A nanobody against a DUF3024 domain protein

The target is a DUF3024 domain-containing protein from Burkholderiales, possibly one domain of it: MALSIEDIGEIDQVVGDWCLARVPAHLKQSVDYDYEIDGQAVTILEVRPAWRGTPGEVTRQPIARFRFVKVTGFWKIFWMRASGKWHAYEPMFEVNDLVDALDVIESDHYGCFFG

The starting binder is a 122-residue nanobody: QVQLVESGGGLVQAGGSLRLSCAASGSISSIKNAGWYRQAPGKQRELVAVIQANGSPNYADSVEGRSTISSDNAKNTVYLQLSSLKPEDTAVYYCNARAKPADSIFPGELYWGQGTQVTVSS

Numbering is sequential along each chain, not an antibody scheme. The site spans a helical stretch of the target, from I5 to L20, and neighbouring strands carrying D32, D34, Y35 and V47. At the start, the binder's L47, V50, N58 and A60 gather around target I5 and I8, its K32 forms a salt bridge with target D34, and CDR3 reaches across helix and strands. All structures, and all verdicts on whether binding rises, falls or holds, are computed rather than measured. Each round edits the best design so far, called the reference.

Round 1 makes N33D in CDR1, and the result is a large predicted loss. The binder's asparagine only grazes target Y35, and with aspartate there is no reliable model of the complex. A likely reason is that the new negative charge lies near target D12.

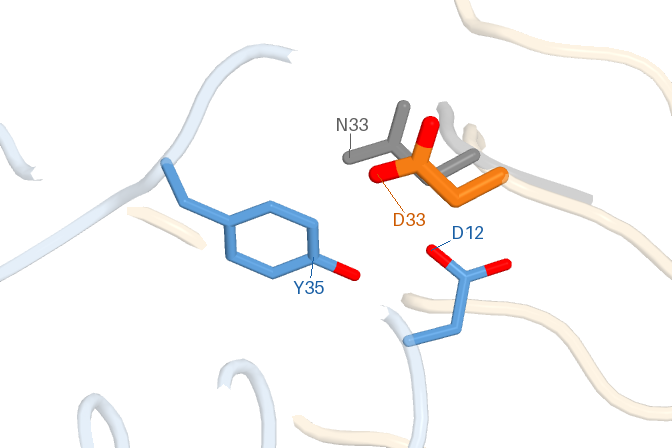
N33D beside target D12 and Y35, with the old side chain gray, the new one orange and target residues blue. The close-ups each come from a single predicted structure, whose polar contacts are dashed; the text goes by what most predictions agree on, which may be fewer bonds.

In round 2, Y59Q+R98I brings a large predicted loss. The binder's Y59, in CDR2, has only marginal contact with target I5, while its R98, in CDR3, lies against target G16. The variant cannot be placed with confidence. Removing a positive charge beside an acidic helix is a plausible cause, but the edits are not separated here.

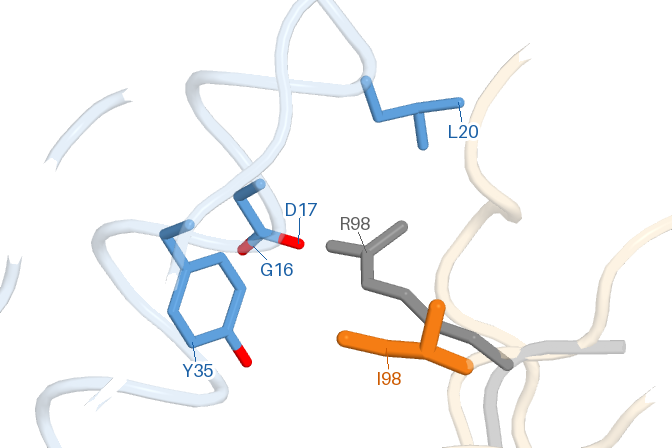
R98I with target G16, D17, L20 and Y35.

Round 3, I105V in CDR3, leaves predicted binding about the same. Valine keeps the isoleucine's contacts with target G56 and V58 but no longer reaches P49, and binder V50 slips off target I8. Neither contact seems decisive, and the reference stays.

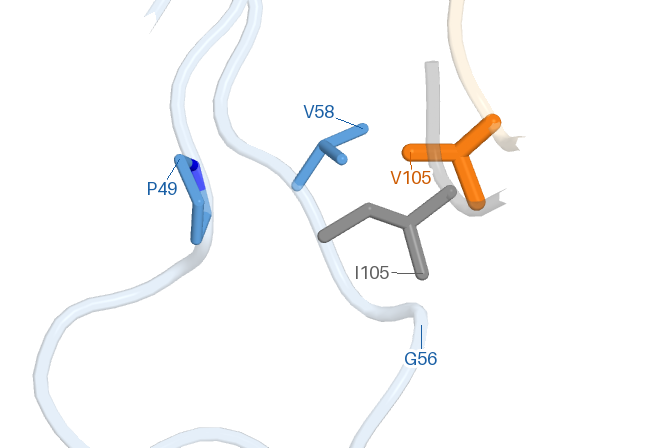
I105V with target P49, G56 and V58.

P57T+F106P, in round 4, gives a predicted gain and becomes the reference. Binder position 57, in CDR2, has no lasting target contact either way. In CDR3, the phenylalanine spreads over target K28, Q29, V31, D32, V47 and P49, whereas the proline rests on D34. Binder I105 trades target P49 and G56 for D32, P107 reaches target C19, and Q52 exchanges packing on target I37 for a hydrogen bond to D12. Proline may favor a better-seated loop, though P57T could contribute.

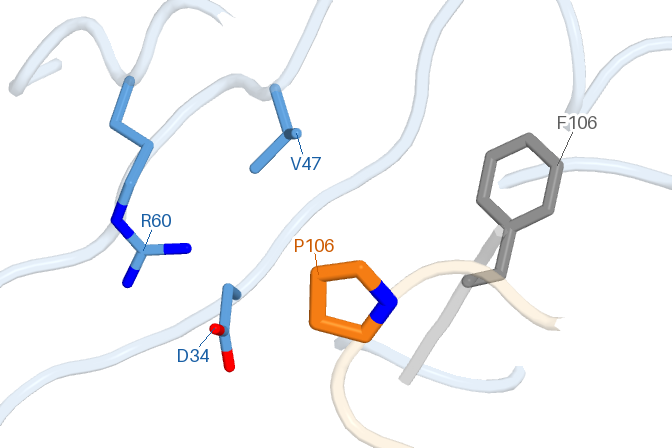
F106P with target D34, V47 and R60, the old binder laid onto the new pose.

Round 5 tries A53S+P107A, for a predicted gain, and both edits are carried forward. Binder position 53, in CDR2, makes no steady contact before or after. The proline at 107 sits on target G16, C19 and L20, while alanine lies against Y35. Binder P106 picks up target D32, Q52 returns from target D12 to I37, and K32 is no longer close to the like charge of target R60. A freer CDR3 backbone may help, but the credit belongs to the pair.

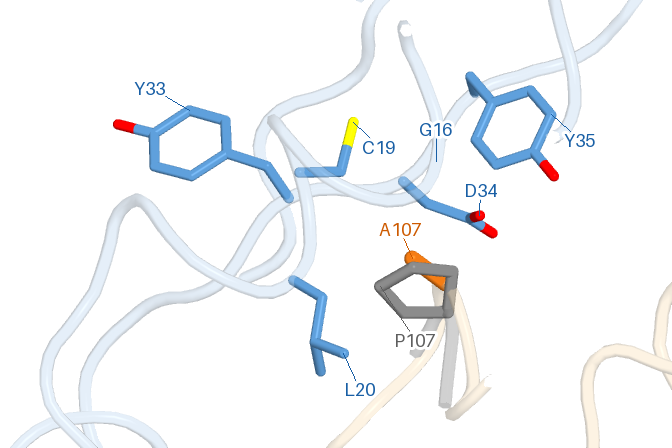
P107A with target G16, C19, L20 and Y35.

A large predicted loss follows N33G+G108D in round 6. In the reference, binder N33 now hydrogen-bonds to target D12 and Y35, and G108 in CDR3 just brushes target L20. The variant yields no dependable pose. Glycine removes the bonding side chain and aspartate brings negative charge toward an acidic site, so either could be responsible.

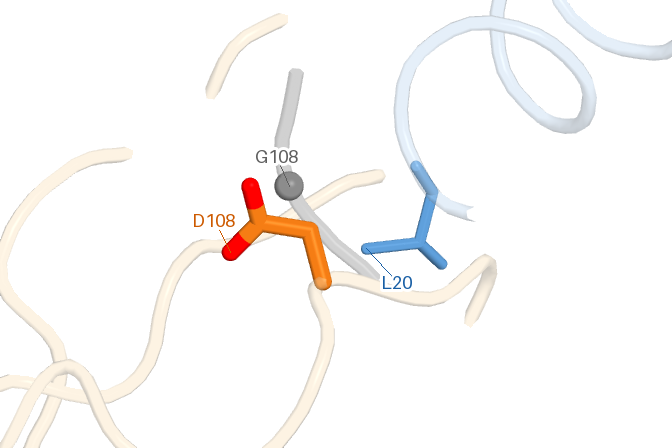
G108D near target L20, the variant laid onto the earlier design's pose.

Round 7 makes N33I, which earns a predicted gain and is kept. Isoleucine gives up the hydrogen bonds to target D12 and Y35 and packs against D12. Binder R98 also packs on D12, at the cost of its packing on target D17 and a hydrogen bond to the Q13 backbone. Binder A107 reaches target L20, I105 gains target D32, and Q52 leaves target I37. Taken with N33D, this suggests that position 33 benefits more from uncharged bulk than from polar bonding.

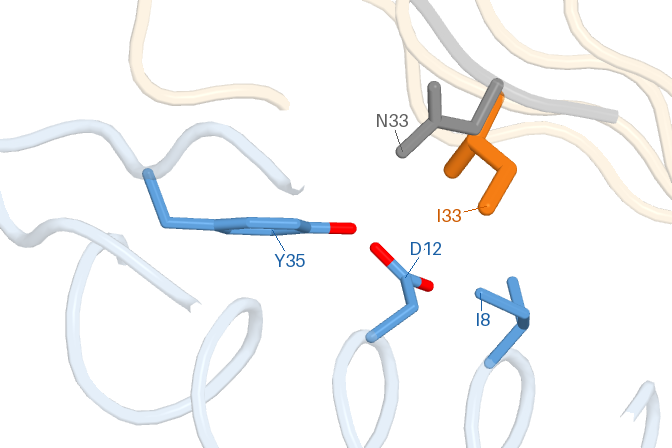
N33I with target I8, D12 and Y35.

With R98L+A107N in round 8, the prediction is a large loss. Binder R98 forms salt bridges with target D12 and D17, hydrogen-bonds to the D12 backbone and packs on D12 and G16. Binder A107 touches target L20 and makes a backbone hydrogen bond to D32. No convincing complex emerges for the variant. Leucine cannot replace those salt bridges, although the larger side chain at 107 may also interfere.

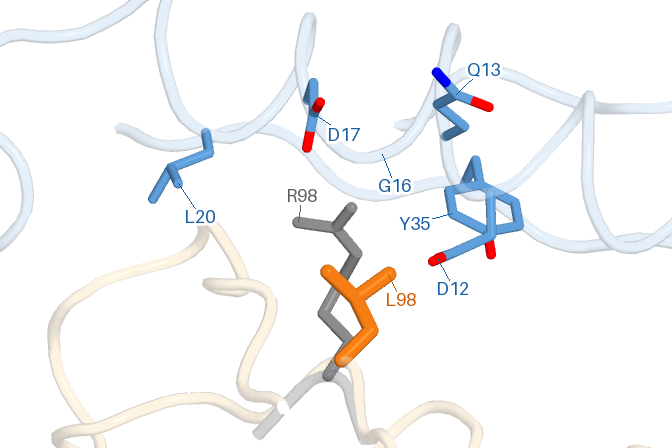
R98L with target D12, G16 and D17, the variant laid onto the earlier design's pose.

Round 9, A107S, produces a predicted gain and a new reference. Serine keeps the alanine's contact with target L20 and its backbone bond to D32, then adds packing on C19 and hydrogen bonds to K28 and D32. Binder I105 lets go of target D32. A small hydroxyl seems well suited here, reaching polar partners while still fitting against the helix.

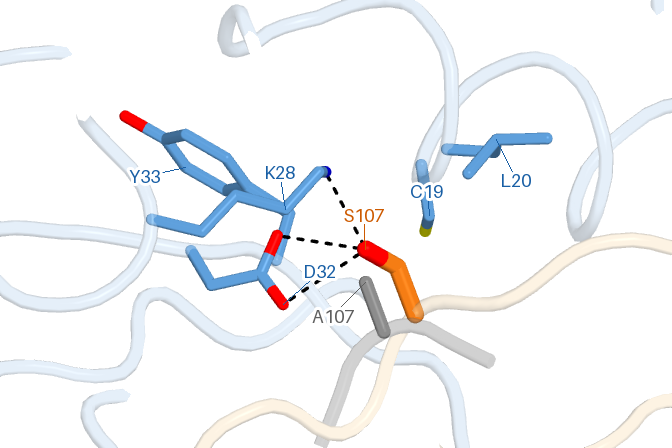
A107S with target C19, L20, K28 and D32.

K32V in round 10 causes a large predicted loss. This CDR1 lysine forms a salt bridge with target D34, packs on Y35 and hydrogen-bonds to the Y35 backbone. Valine, short and uncharged, scarcely reaches either residue. Binder Q52 regains target I37, which evidently does not compensate.

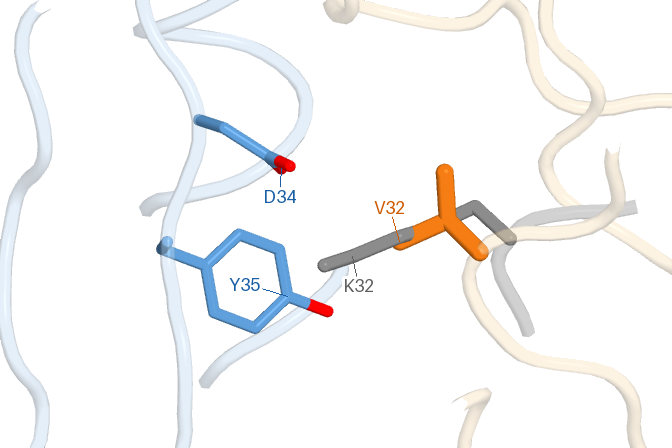
K32V with target D34 and Y35.

Round 11 combines I105L+E109D, with no appreciable predicted change, so the reference stands. Binder residue 105 packs on target K28 and residue 109 on target L20, both before and after. These conservative CDR3 swaps appear to do the same job as the originals.

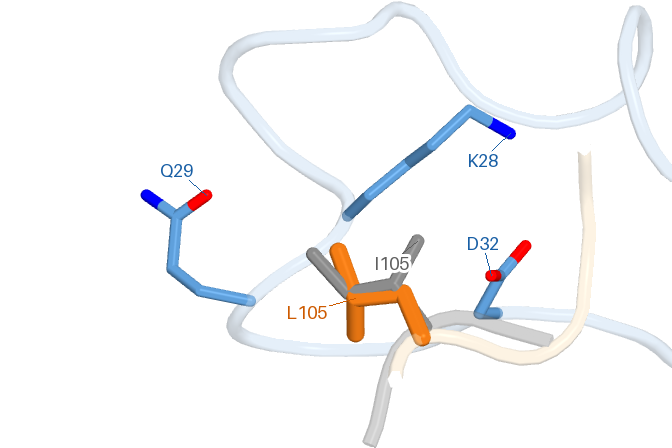
I105L with target K28, Q29 and D32.

For I33T+R98M, round 12 returns a large predicted loss, and the binder's position becomes uncertain. Both original residues pack on target D12. Threonine offers less bulk, and methionine, though long, lacks the charge for salt bridges to target D12 and D17. Their separate effects are unknown.

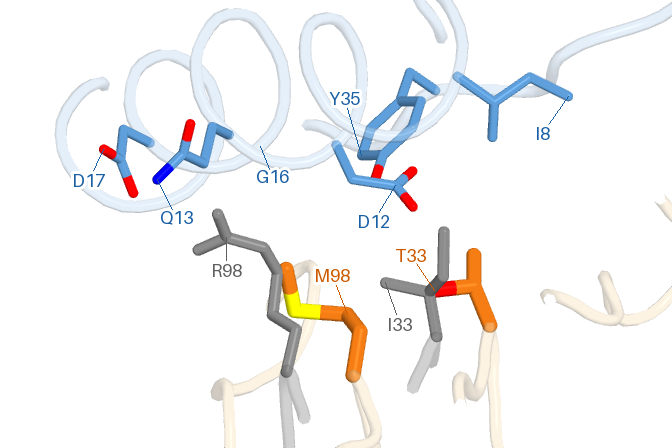
I33T+R98M with target I8, D12, G16, D17 and Y35.

Predicted binding holds about level with L110V in round 13, and the edit is not kept. Either CDR3 side chain only skims target D12, which suggests a peripheral position. Binder N58 loses its contact with target I8 at little apparent cost.

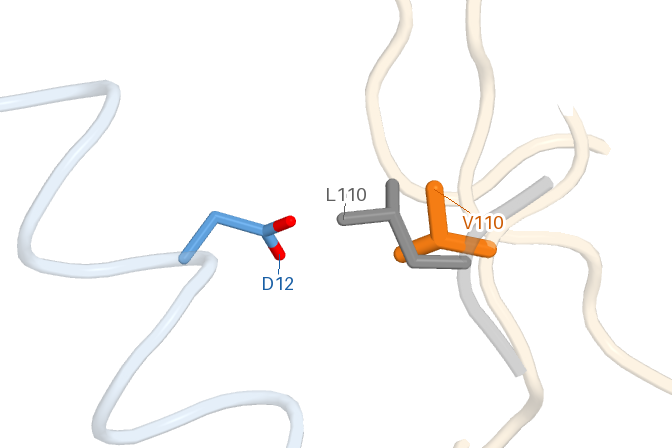
L110V near target D12.

Round 14 makes R98E alone, for a large predicted loss. Glutamate puts a negative charge where arginine pairs with target D12 and D17, and no trustworthy pose remains. Repulsion probably compounds the missing salt bridges. The three neutral replacements, each made alongside another edit, fit the same inference that this position needs positive charge.

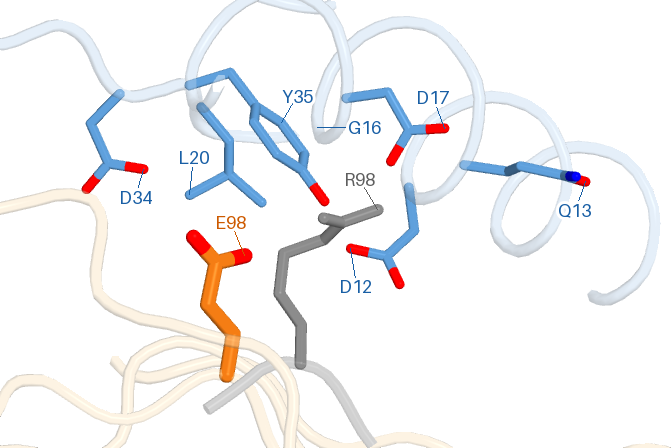
R98E with target D12, G16 and D17.

S107P, in round 15, restores the starting residue and gives a predicted loss. Proline still packs on target C19 and L20, but the hydrogen bonds to K28 and D32 disappear, as expected of a residue with neither a hydroxyl nor a backbone NH. Binder P106 also loses target D32 and V47, and I105 shifts from target K28 to D32. Packing alone seems to be worth less here than packing with hydrogen bonds.

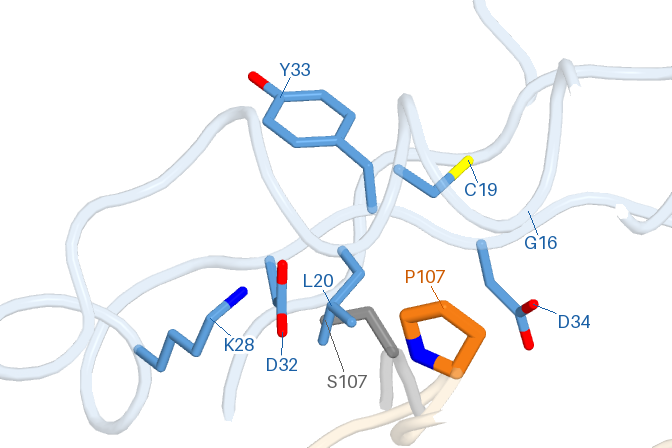
S107P with target C19, L20, K28 and D32.

Round 16 tests Y59K and shows essentially no predicted change, leaving the reference in place. Lysine, like tyrosine, sits at the fringe of target I5. This tolerance suggests that R98I was the main problem in round 2, although glutamine was never tried alone.

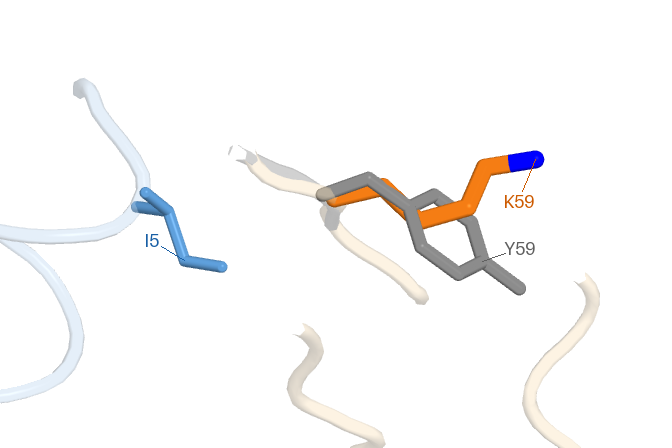
Y59K near target I5.

In round 17, K32S leads to a large predicted loss. Serine makes no persistent target contact, giving up the lysine's hold on target D34 and Y35, while binder Q52 again settles on target I37. Since a polar and a nonpolar short side chain both fare badly, reach and positive charge are probably what matter.

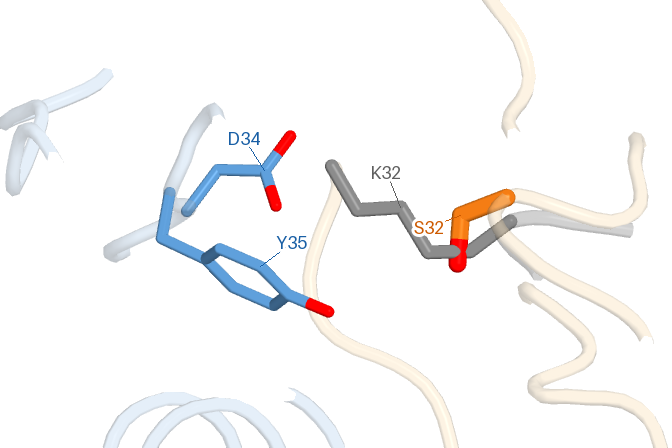
K32S with target D34 and Y35.

Round 18 makes P106I, and the outcome is a predicted loss. The binder's proline packs on target D32, D34 and V47, whereas isoleucine keeps only D32. Together with the earlier phenylalanine, this suggests that the ring's shape and backbone constraint count for more than hydrophobic bulk.

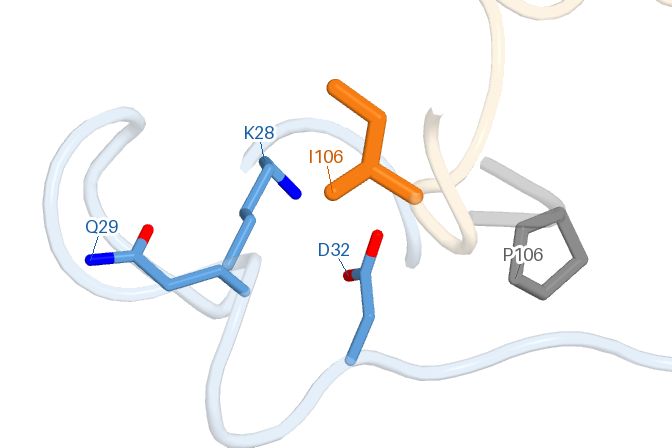
P106I with target K28, Q29 and D32, the old binder laid onto the new pose.

The best design is the reference from round 9, carrying N33I+A53S+P57T+F106P+P107S. It shows a large predicted gain over the start, with a confidently modelled interface.

Its sequence is: QVQLVESGGGLVQAGGSLRLSCAASGSISSIKIAGWYRQAPGKQRELVAVIQSNGSTNYADSVEGRSTISSDNAKNTVYLQLSSLKPEDTAVYYCNARAKPADSIPSGELYWGQGTQVTVSS

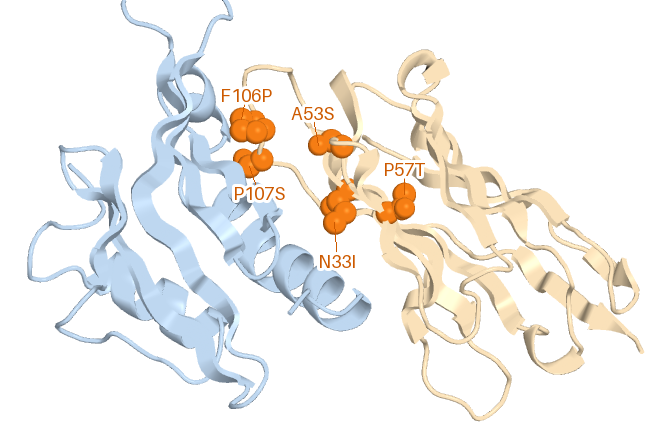
The final complex, with the target pale blue, the binder pale orange and side chains that differ from the start as orange spheres.

For this target, the predictions favor long, positively charged side chains at two binder positions: K32 against target D34 and Y35, and R98 against target D12 and D17. They favor isoleucine at 33 to pack on target D12, proline at 106 to lie across the target's strands, and serine at 107 to bond with target K28 and D32. Binder L47, V50 and N58 cover the hydrophobic patch at target I5 and I8, though they were never varied. Binder positions 59, 105, 109 and 110 tolerate the swaps that left predicted binding level, and the value of S53 and T57 is unresolved. The predictions argue against shortening K32, removing the charge at 98, placing an acid at 33 or 98, putting isoleucine at 106, or returning proline to 107.